Student: What is the target, and where does the binder sit on it?

Tutor: It is the quinol monooxygenase YgiN from Rhizobiaceae, possibly just one domain. The site is largely helical and mixes hydrophobic side chains with charged ones. The binder is a 69-residue minibinder with two helices. All structures and binding effects here are computed, not measured.

Student: Here is the target sequence: MMTTLRLQTSAILLAGSIFNAGGAMAQEGPGQGYAKVDDGAYSVVAEVRAKPGKEAELRAITLPLVELVRGDPANLVYFLQENRETPGHFIFYEIFANEADFEAHNSMPYVQEWFAKLPDLADGGVKVMRMEILAPTGK

And here is the starting binder, our first baseline: NNMSRAELEEILAELDGEIEEVEGMFAEVAEATKGTDDPEADEEILELLTELAALFKQRRQVIQELRNQ

This is the structural model for those sequences.
């Protein structure tokens, strides 16, 4: 139940009123419910590991990135994940519209501030793996 | 129960103004302390970015409601 918290936040409740039955029936196959990812989309897996005793602090400074990055229209997917077996071991799963947009994202001041904190909080910086998306969901 | 399109657009404009203000404060602190080891500035930056992230989340929710209009 999305709370009675200000009906202004109840997007799910709005969903019931403007549905085109035909539009809802537009089965887009495997892409329905998935992020739409064009052929040029650029995927990254990034890994960071907290120093012993810094797990909570690294998590705290990293969490704000999620909503900040999702505010970039060029960001298609952004998941911050923490290893269930290893607190402080984080994996970012990221997809941007293209490589240039990913590179521009890394230049944003709030991302640069995050990088600046890593020497004190993480071992080995950030390991970045640039990934090719096989079988993108298409346009 | 549902907010009107006009009400959602007004909230969006207010959120955009708040975002601009917090972005400005973050940029000022970050520039003023660039290249220094300043734990108090670090705490302020975290607070500002945390507030900014919350505003971005609210903005995305409002945009989603507008798309559902």
């Amino acid at each position: 139940m999305m709370t009675t918290l200000r009906l202004q936040t109840s997007a799910i409740l709005l969903a019931g009123s403007i549905f085109n039955a035909g539009g809802a029936m537009a089965q887009e196959g495997p892409g329905q419910g998935y992020a739409k990812v064009d052929d040029g989309a650029y995927s990254v897996v990034a890994e960071v590991r907290a120093k012993p005793g810094k797990e909570a602090e690294l998590r705290a400074i990293t969490l704000p990135l999620v909503e900040l990055v999702r505010g970039d229209p060029a960001n298609l997917v952004y998941f911050l994940q923490e290893n269930r077996e290893t607190p402080g071991h984080f994996i970012f799963y990221e997809i941007f519209a293209n490589e240039a947009d990913f590179e521009a994202h890394n230049s944003m001041p709030y991302v640069q501030e995050w990088f600046a904190k890593l020497p004190d909080l993480a071992d080995g910086g950030v390991k970045v793996m640039r990934m090719e998306i096989l079988a993108p969901t298409g346009k | 129960n549902n907010m009107s399109r006009a009400e959602l657009e007004e909230i969006l404009a207010e959120l955009d103004g708040e975002i601009e203000e917090v972005e400005g404060m973050f940029a000022e602190v970050a520039e003023a302390t660039k290249g220094t080891d300043d734990p108090e500035a670090d705490e302020e930056i975290l607070e500002l970015l945390t507030e900014l992230a919350a505003l971005f989340k609210q903005r995305r929710q409002v945009i989603q409601e507008l798309r559902n209009q």

I'd like to know whether K57E tends to improve or spoil binding.

Tutor: It is predicted to spoil it badly. Binder K57, in helix 2, lies against target E67, and the mutant has no reliable docking position. A glutamate facing another glutamate probably brings repulsion where lysine offered a complementary charge. We keep the baseline.

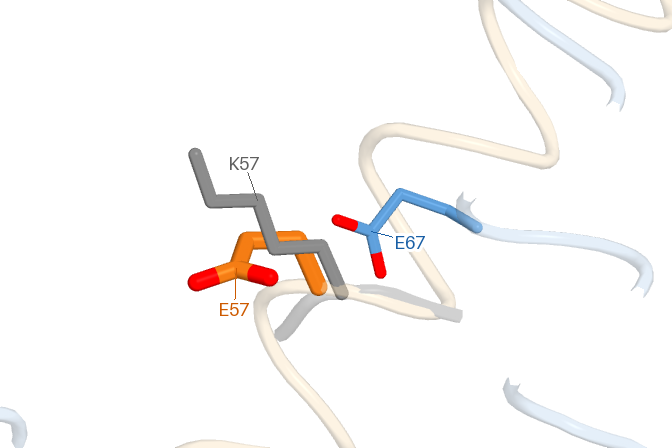
K57E near target E67, with the mutant laid onto the earlier pose; in close-ups, old side chains are gray, new ones orange and target residues blue. Throughout, dashed lines are the polar contacts of just the one model drawn; some don't hold up in repeat predictions, and the text doesn't count them.

Student: I'm deciding whether to order A30Y. Does it bind better or worse than the baseline?

Tutor: Better, by prediction. The alanine in helix 1 only grazes target E113, whereas tyrosine rests against both P109 and E113. The binder shifts, and its F26 loses E113, but the larger ring plausibly fills empty space and covers the proline. This becomes the baseline.

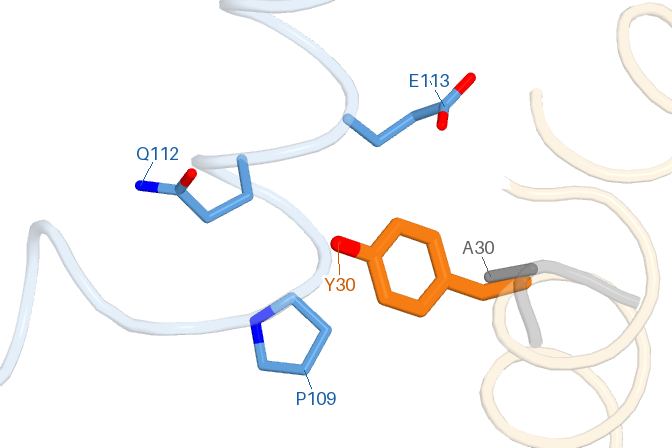
A30Y with target P109, Q112 and E113.

Student: Predict the direction in which Y30H/L49H/F56W/K57R shifts affinity.

Tutor: Sharply downward, most likely, with no convincing pose. In the baseline, Y30 covers target P109 and E113, L49 meets L68 and Y110, F56 meets E67, L68 and G71, and K57 meets E67. Polar histidine may suit the hydrophobic pocket around L49 poorly, but no single edit can be blamed. None is kept.

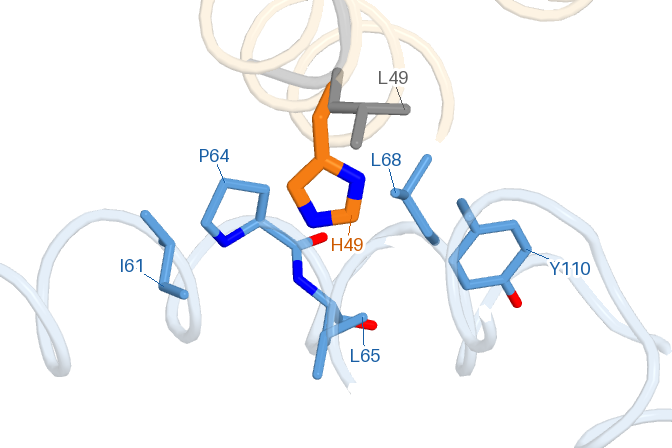
L49H laid onto the earlier pose, with target I61, P64, L65, L68 and Y110.

Student: Would F26Y/Y30F/I45R/K57F be a stronger or weaker candidate?

Tutor: Much weaker, the model suggests, and it cannot place the binder with confidence. The edits disturb F26, Y30 and I45, which together cover target P109, Y110 and E113. They also remove the positive charge beside target E67. Either could matter, and the baseline stands.

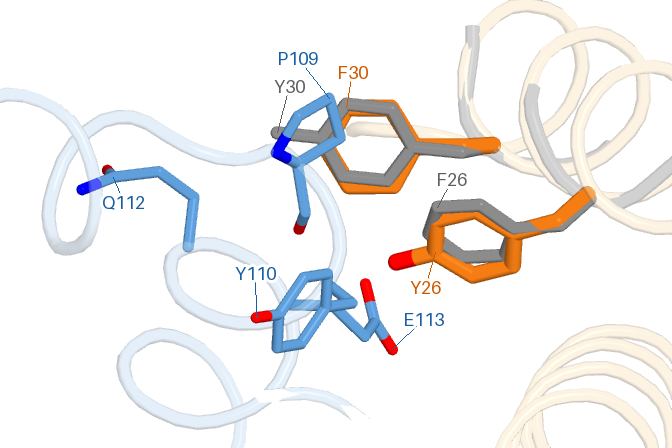
F26Y and Y30F laid onto the earlier pose, with target P109, Y110, Q112 and E113.

Student: If you tried N2P/M3F/I45K/F56Q, what would you anticipate?

Tutor: A predicted improvement. In the binder's opening loop, position 2 still has no stable contact, but F3 now reaches the hydrophobic target residues L14 and I18. K45 keeps the isoleucine's contact with E113 and adds a salt bridge, despite the like charge of target K117 nearby. Q56 only brushes E67, L68 and G71, where phenylalanine sat snugly. The binder also shifts, bringing its L55 onto target I12 and its Q61 onto F19. The credit can't be divided, and all four edits enter the baseline.

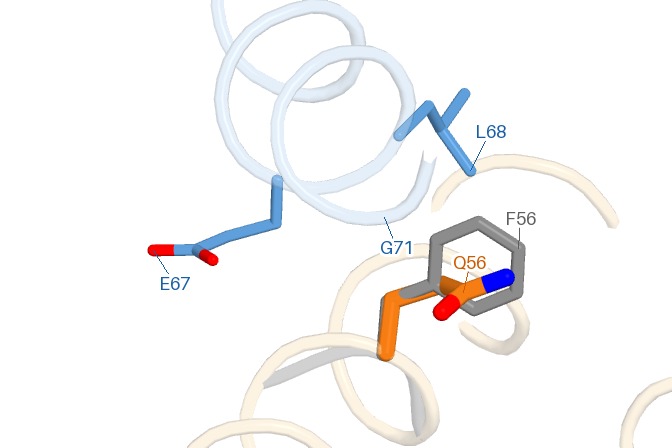
F56Q with target E67, L68 and G71, the old binder laid onto the new pose.

Student: Does L55Y enhance binding?

Tutor: No, predicted binding is essentially unaltered. This helix 2 position trades leucine's contact with target I12 for tyrosine's with Q8, apparently an even exchange. We keep leucine.

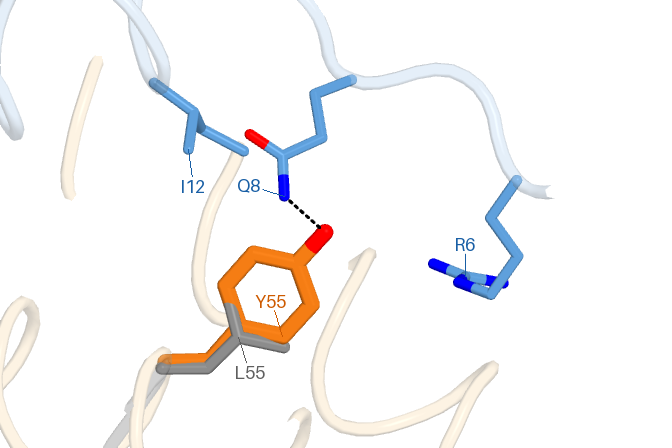
L55Y with target R6, Q8 and I12.

Student: Could you tell me whether N1S tends to improve or spoil binding?

Tutor: It seems to do neither in the model. The binder's first residue skims target I18 as asparagine and A24 as serine. Such a loose end probably contributes little either way, and N1 stays.

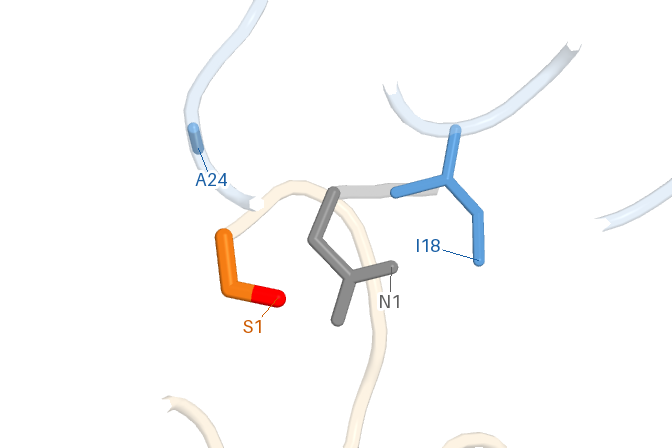
N1S with target I18 and A24.

Student: Suppose I order A27L. Is it better or worse than the baseline?

Tutor: Better; computed binding improves. Alanine makes no lasting contact, while leucine reaches target P109 alongside binder F26 and Y30. It likely extends the hydrophobic cover that helix 1 gives the proline. L27 joins the baseline.

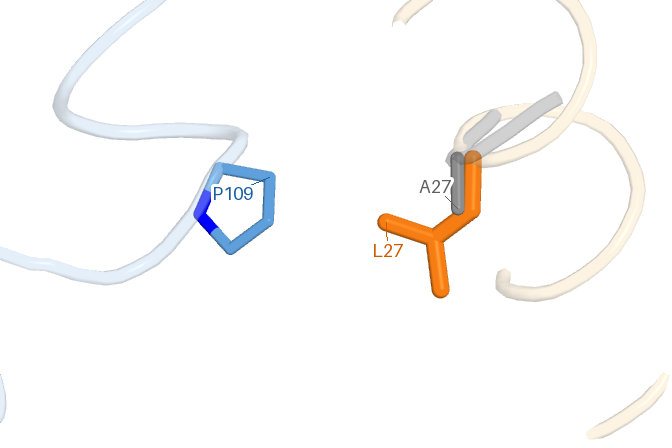
A27L with target P109.

Student: Which way does F3M shift affinity?

Tutor: Neither way; it is likely unchanged. Phenylalanine lies on target L14, S17 and I18, and methionine holds none of them steadily. The pose moves, and binder R60 comes against target R70. These contacts don't clearly explain the tie, but F3 appears dispensable. It remains in the baseline.

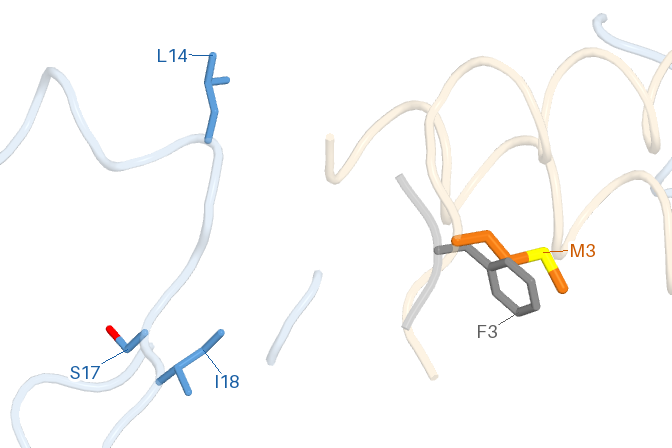
F3M with target L14, S17 and I18.

Student: Would F26Y alone make a stronger or weaker candidate?

Tutor: Weaker, going by the prediction. Phenylalanine touches both target P109 and Y110, but tyrosine keeps only Y110 as the binder moves. The added hydroxyl may be hard to accommodate in that close packing. We keep F26.

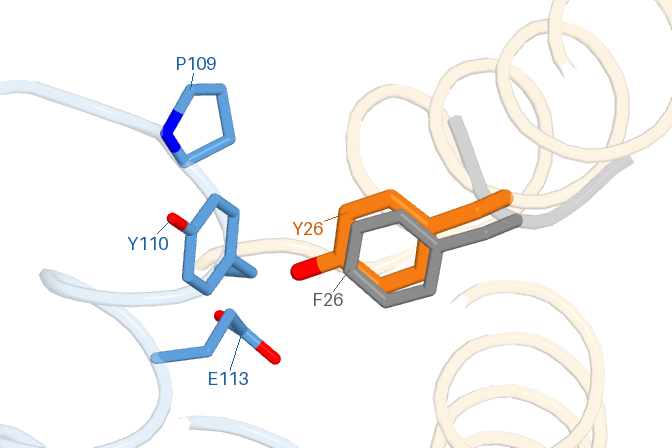
F26Y with target P109, Y110 and E113.

Student: What would you anticipate from E21L/E51D/Q56E/K57F?

Tutor: A steep predicted decline, with no dependable pose. In the baseline, E21 forms a salt bridge with target R6, and E51 hydrogen-bonds to Q8. Leucine cannot make that bridge, and aspartate may be too short for the bond. Q56E adds negative charge near target E67 just as K57F removes positive charge. Any of these could contribute, and none is retained.

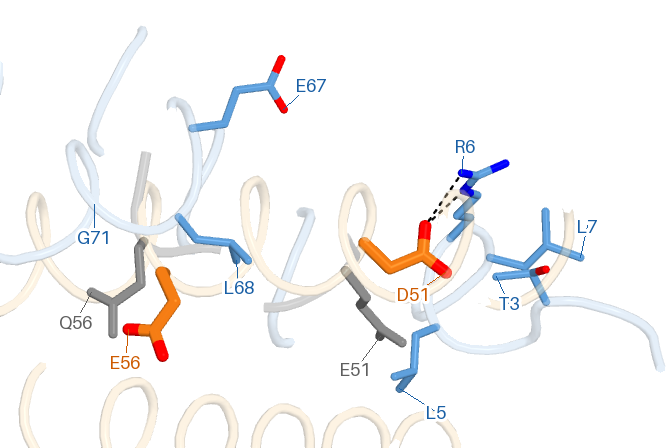
E51D and Q56E with target residues including R6, L7, E67 and L68.

Student: Does Q58I enhance binding?

Tutor: No, the prediction is about level. This helix 2 residue moves from target I12 to G16. Binder F3 and I11 gain target A15, and binder L15 gains I12, yet the extra hydrophobic contact brings no clear benefit. Q58 stays.

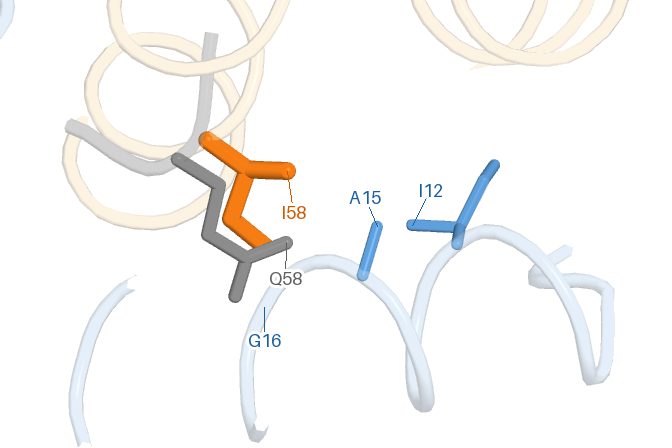
Q58I with target I12, A15 and G16.

Student: Does E18D tend to improve or spoil binding?

Tutor: Neither, as modelled. Glutamate in helix 1 only brushes target L7 and I12. The shorter aspartate brushes Q8 in a shifted pose, so there seems to be little to lose. The baseline is unchanged.

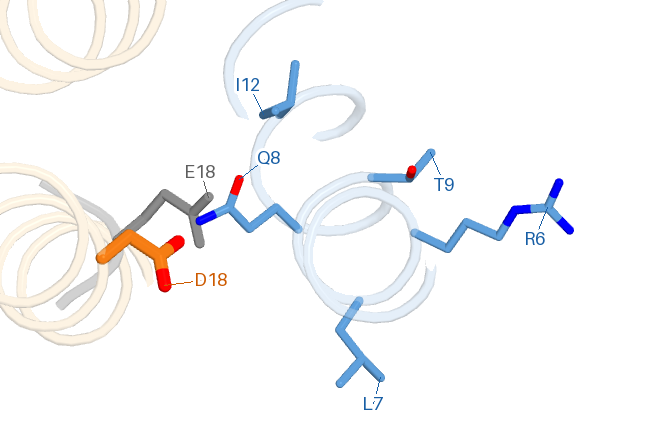
E18D with target R6, L7, Q8, T9 and I12.

Student: I'm weighing E14V/E18L/M25E/V62T. Is it better or worse than the baseline?

Tutor: It is expected to bind about the same. The pose shifts and L18 settles onto target I12. Meanwhile position 14 loses target A11, position 25 loses its faint touch on T3, and position 62 loosens on F19. Gains and losses may cancel, or all may be minor. We keep none of them.

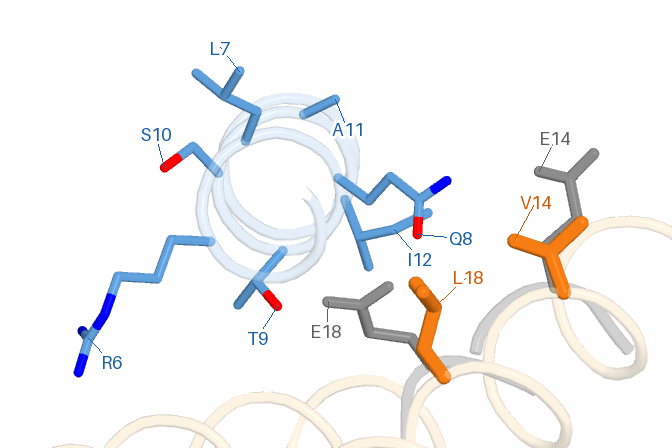
E18L and E14V with target residues including L7, A11 and I12.

Student: Predict how E18L/K45A/L52R/E65A shifts affinity.

Tutor: Likely far downward, and no credible pose emerges. K45A removes the salt bridge to target E113, and L52R puts a charge where leucine met target L68. Those are the natural suspects, since binder E65 only grazes target M25 and E18L was tolerated in the previous mutant. Neither suspect is isolated, though. The baseline holds.

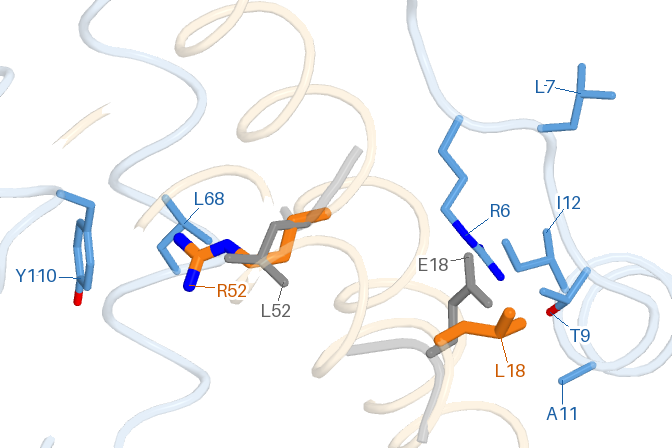
L52R and E18L laid onto the earlier pose, with target residues including L7, I12, L68 and Y110.

Student: Would V29R be a stronger or weaker candidate?

Tutor: Neither; it looks equivalent in the model. The pose shifts, but neither valine nor arginine holds a contact with the target, which probably explains the indifference at this helix 1 position. V29 stays.

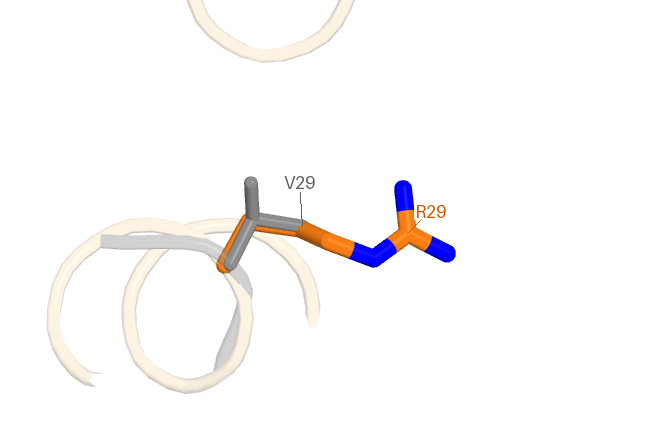
V29R with the old binder laid onto the new pose and no target residue close enough to draw.

Student: If you tried E18Q, what would you anticipate?

Tutor: Essentially no predicted change. Light contact with target L7 and I12 gives way to light contact with Q8. Neither charge nor length seems important here, and we keep E18.

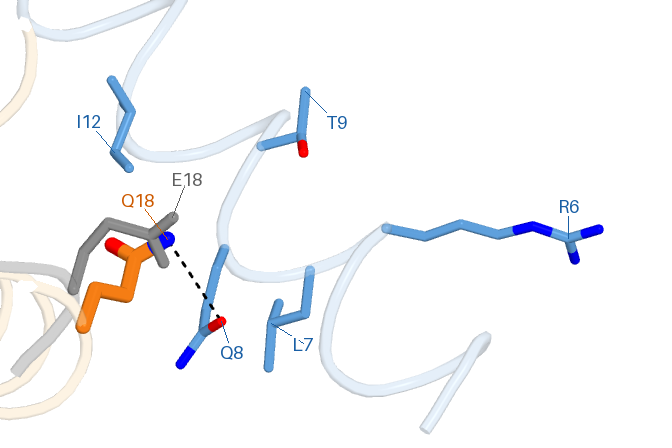
E18Q with target R6, L7, Q8, T9 and I12.

Student: Does N1S/D42E/K45A/E65A enhance binding?

Tutor: No, it greatly reduces predicted binding. Two salt bridges disappear: binder D42 with target K117, and binder K45 with target E113. Their replacements hardly reach those partners. S1 loses faint contacts with target I18 and A24, while A65 trades a brush with M25 for packing on F19. N1S alone was neutral, so the lost bridges are the likeliest cause, though their shares are unknown. We keep the baseline.

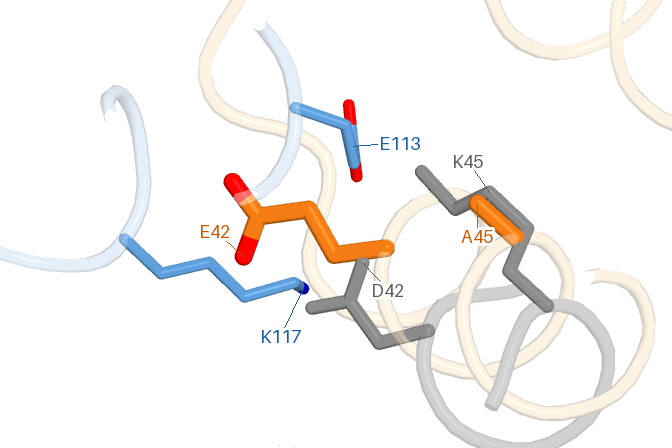
D42E and K45A with target E113 and K117.

Student: Would going back with Y30A tend to improve or spoil binding?

Tutor: It is predicted to spoil it. Alanine gives up target P109 and scarcely reaches E113. This mirrors the earlier gain and suggests the ring still matters with L27 present. Y30 stays.

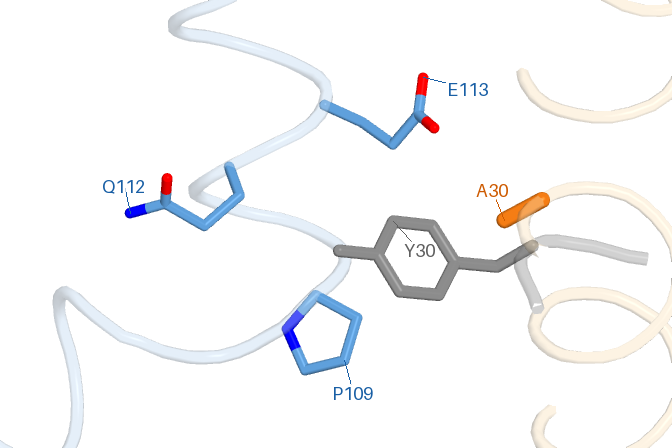
Y30A with target P109, Q112 and E113.

Student: Which design comes out best overall?

Tutor: The baseline carrying N2P/M3F/A27L/A30Y/I45K/F56Q. It has a confidently modelled interface and is predicted to bind far better than the start. Its sequence is: NPFSRAELEEILAELDGEIEEVEGMFLEVYEATKGTDDPEADEEKLELLTELAALQKQRRQVIQELRNQ

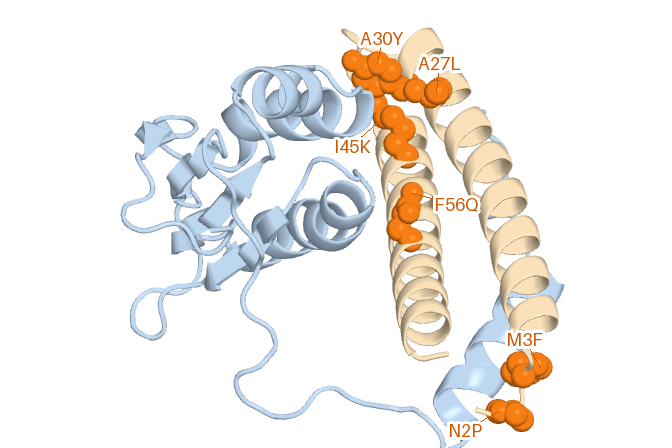
The final complex, with the target pale blue, the binder pale orange and side chains that differ from the start as orange spheres.

Student: So what does this target want from a binder?

Tutor: The predictions favor hydrophobic cover over target P109 and Y110, with phenylalanine at binder position 26, leucine at 27 and tyrosine at 30. Each is supported by a single edit. They also favor complementary charges: K57 beside target E67 and, on evidence from combined edits, D42 and K45 facing K117 and E113.

Binder L46, L49, L52 and A53 supply nonpolar packing on target I61, P64 and L68. Binder E21 and R60 form salt bridges with target R6 and E67, and E51 hydrogen-bonds to Q8. None of these positions is tested alone. Positions 1, 3, 18, 29, 55 and 58 tolerate the substitutions tried, with no clear gain.

The predictions argue against glutamate at 57, tyrosine at 26 and alanine at 30. More tentatively, they argue against polar or charged side chains at 49 and 52, and against giving up the salt bridges at 42 and 45.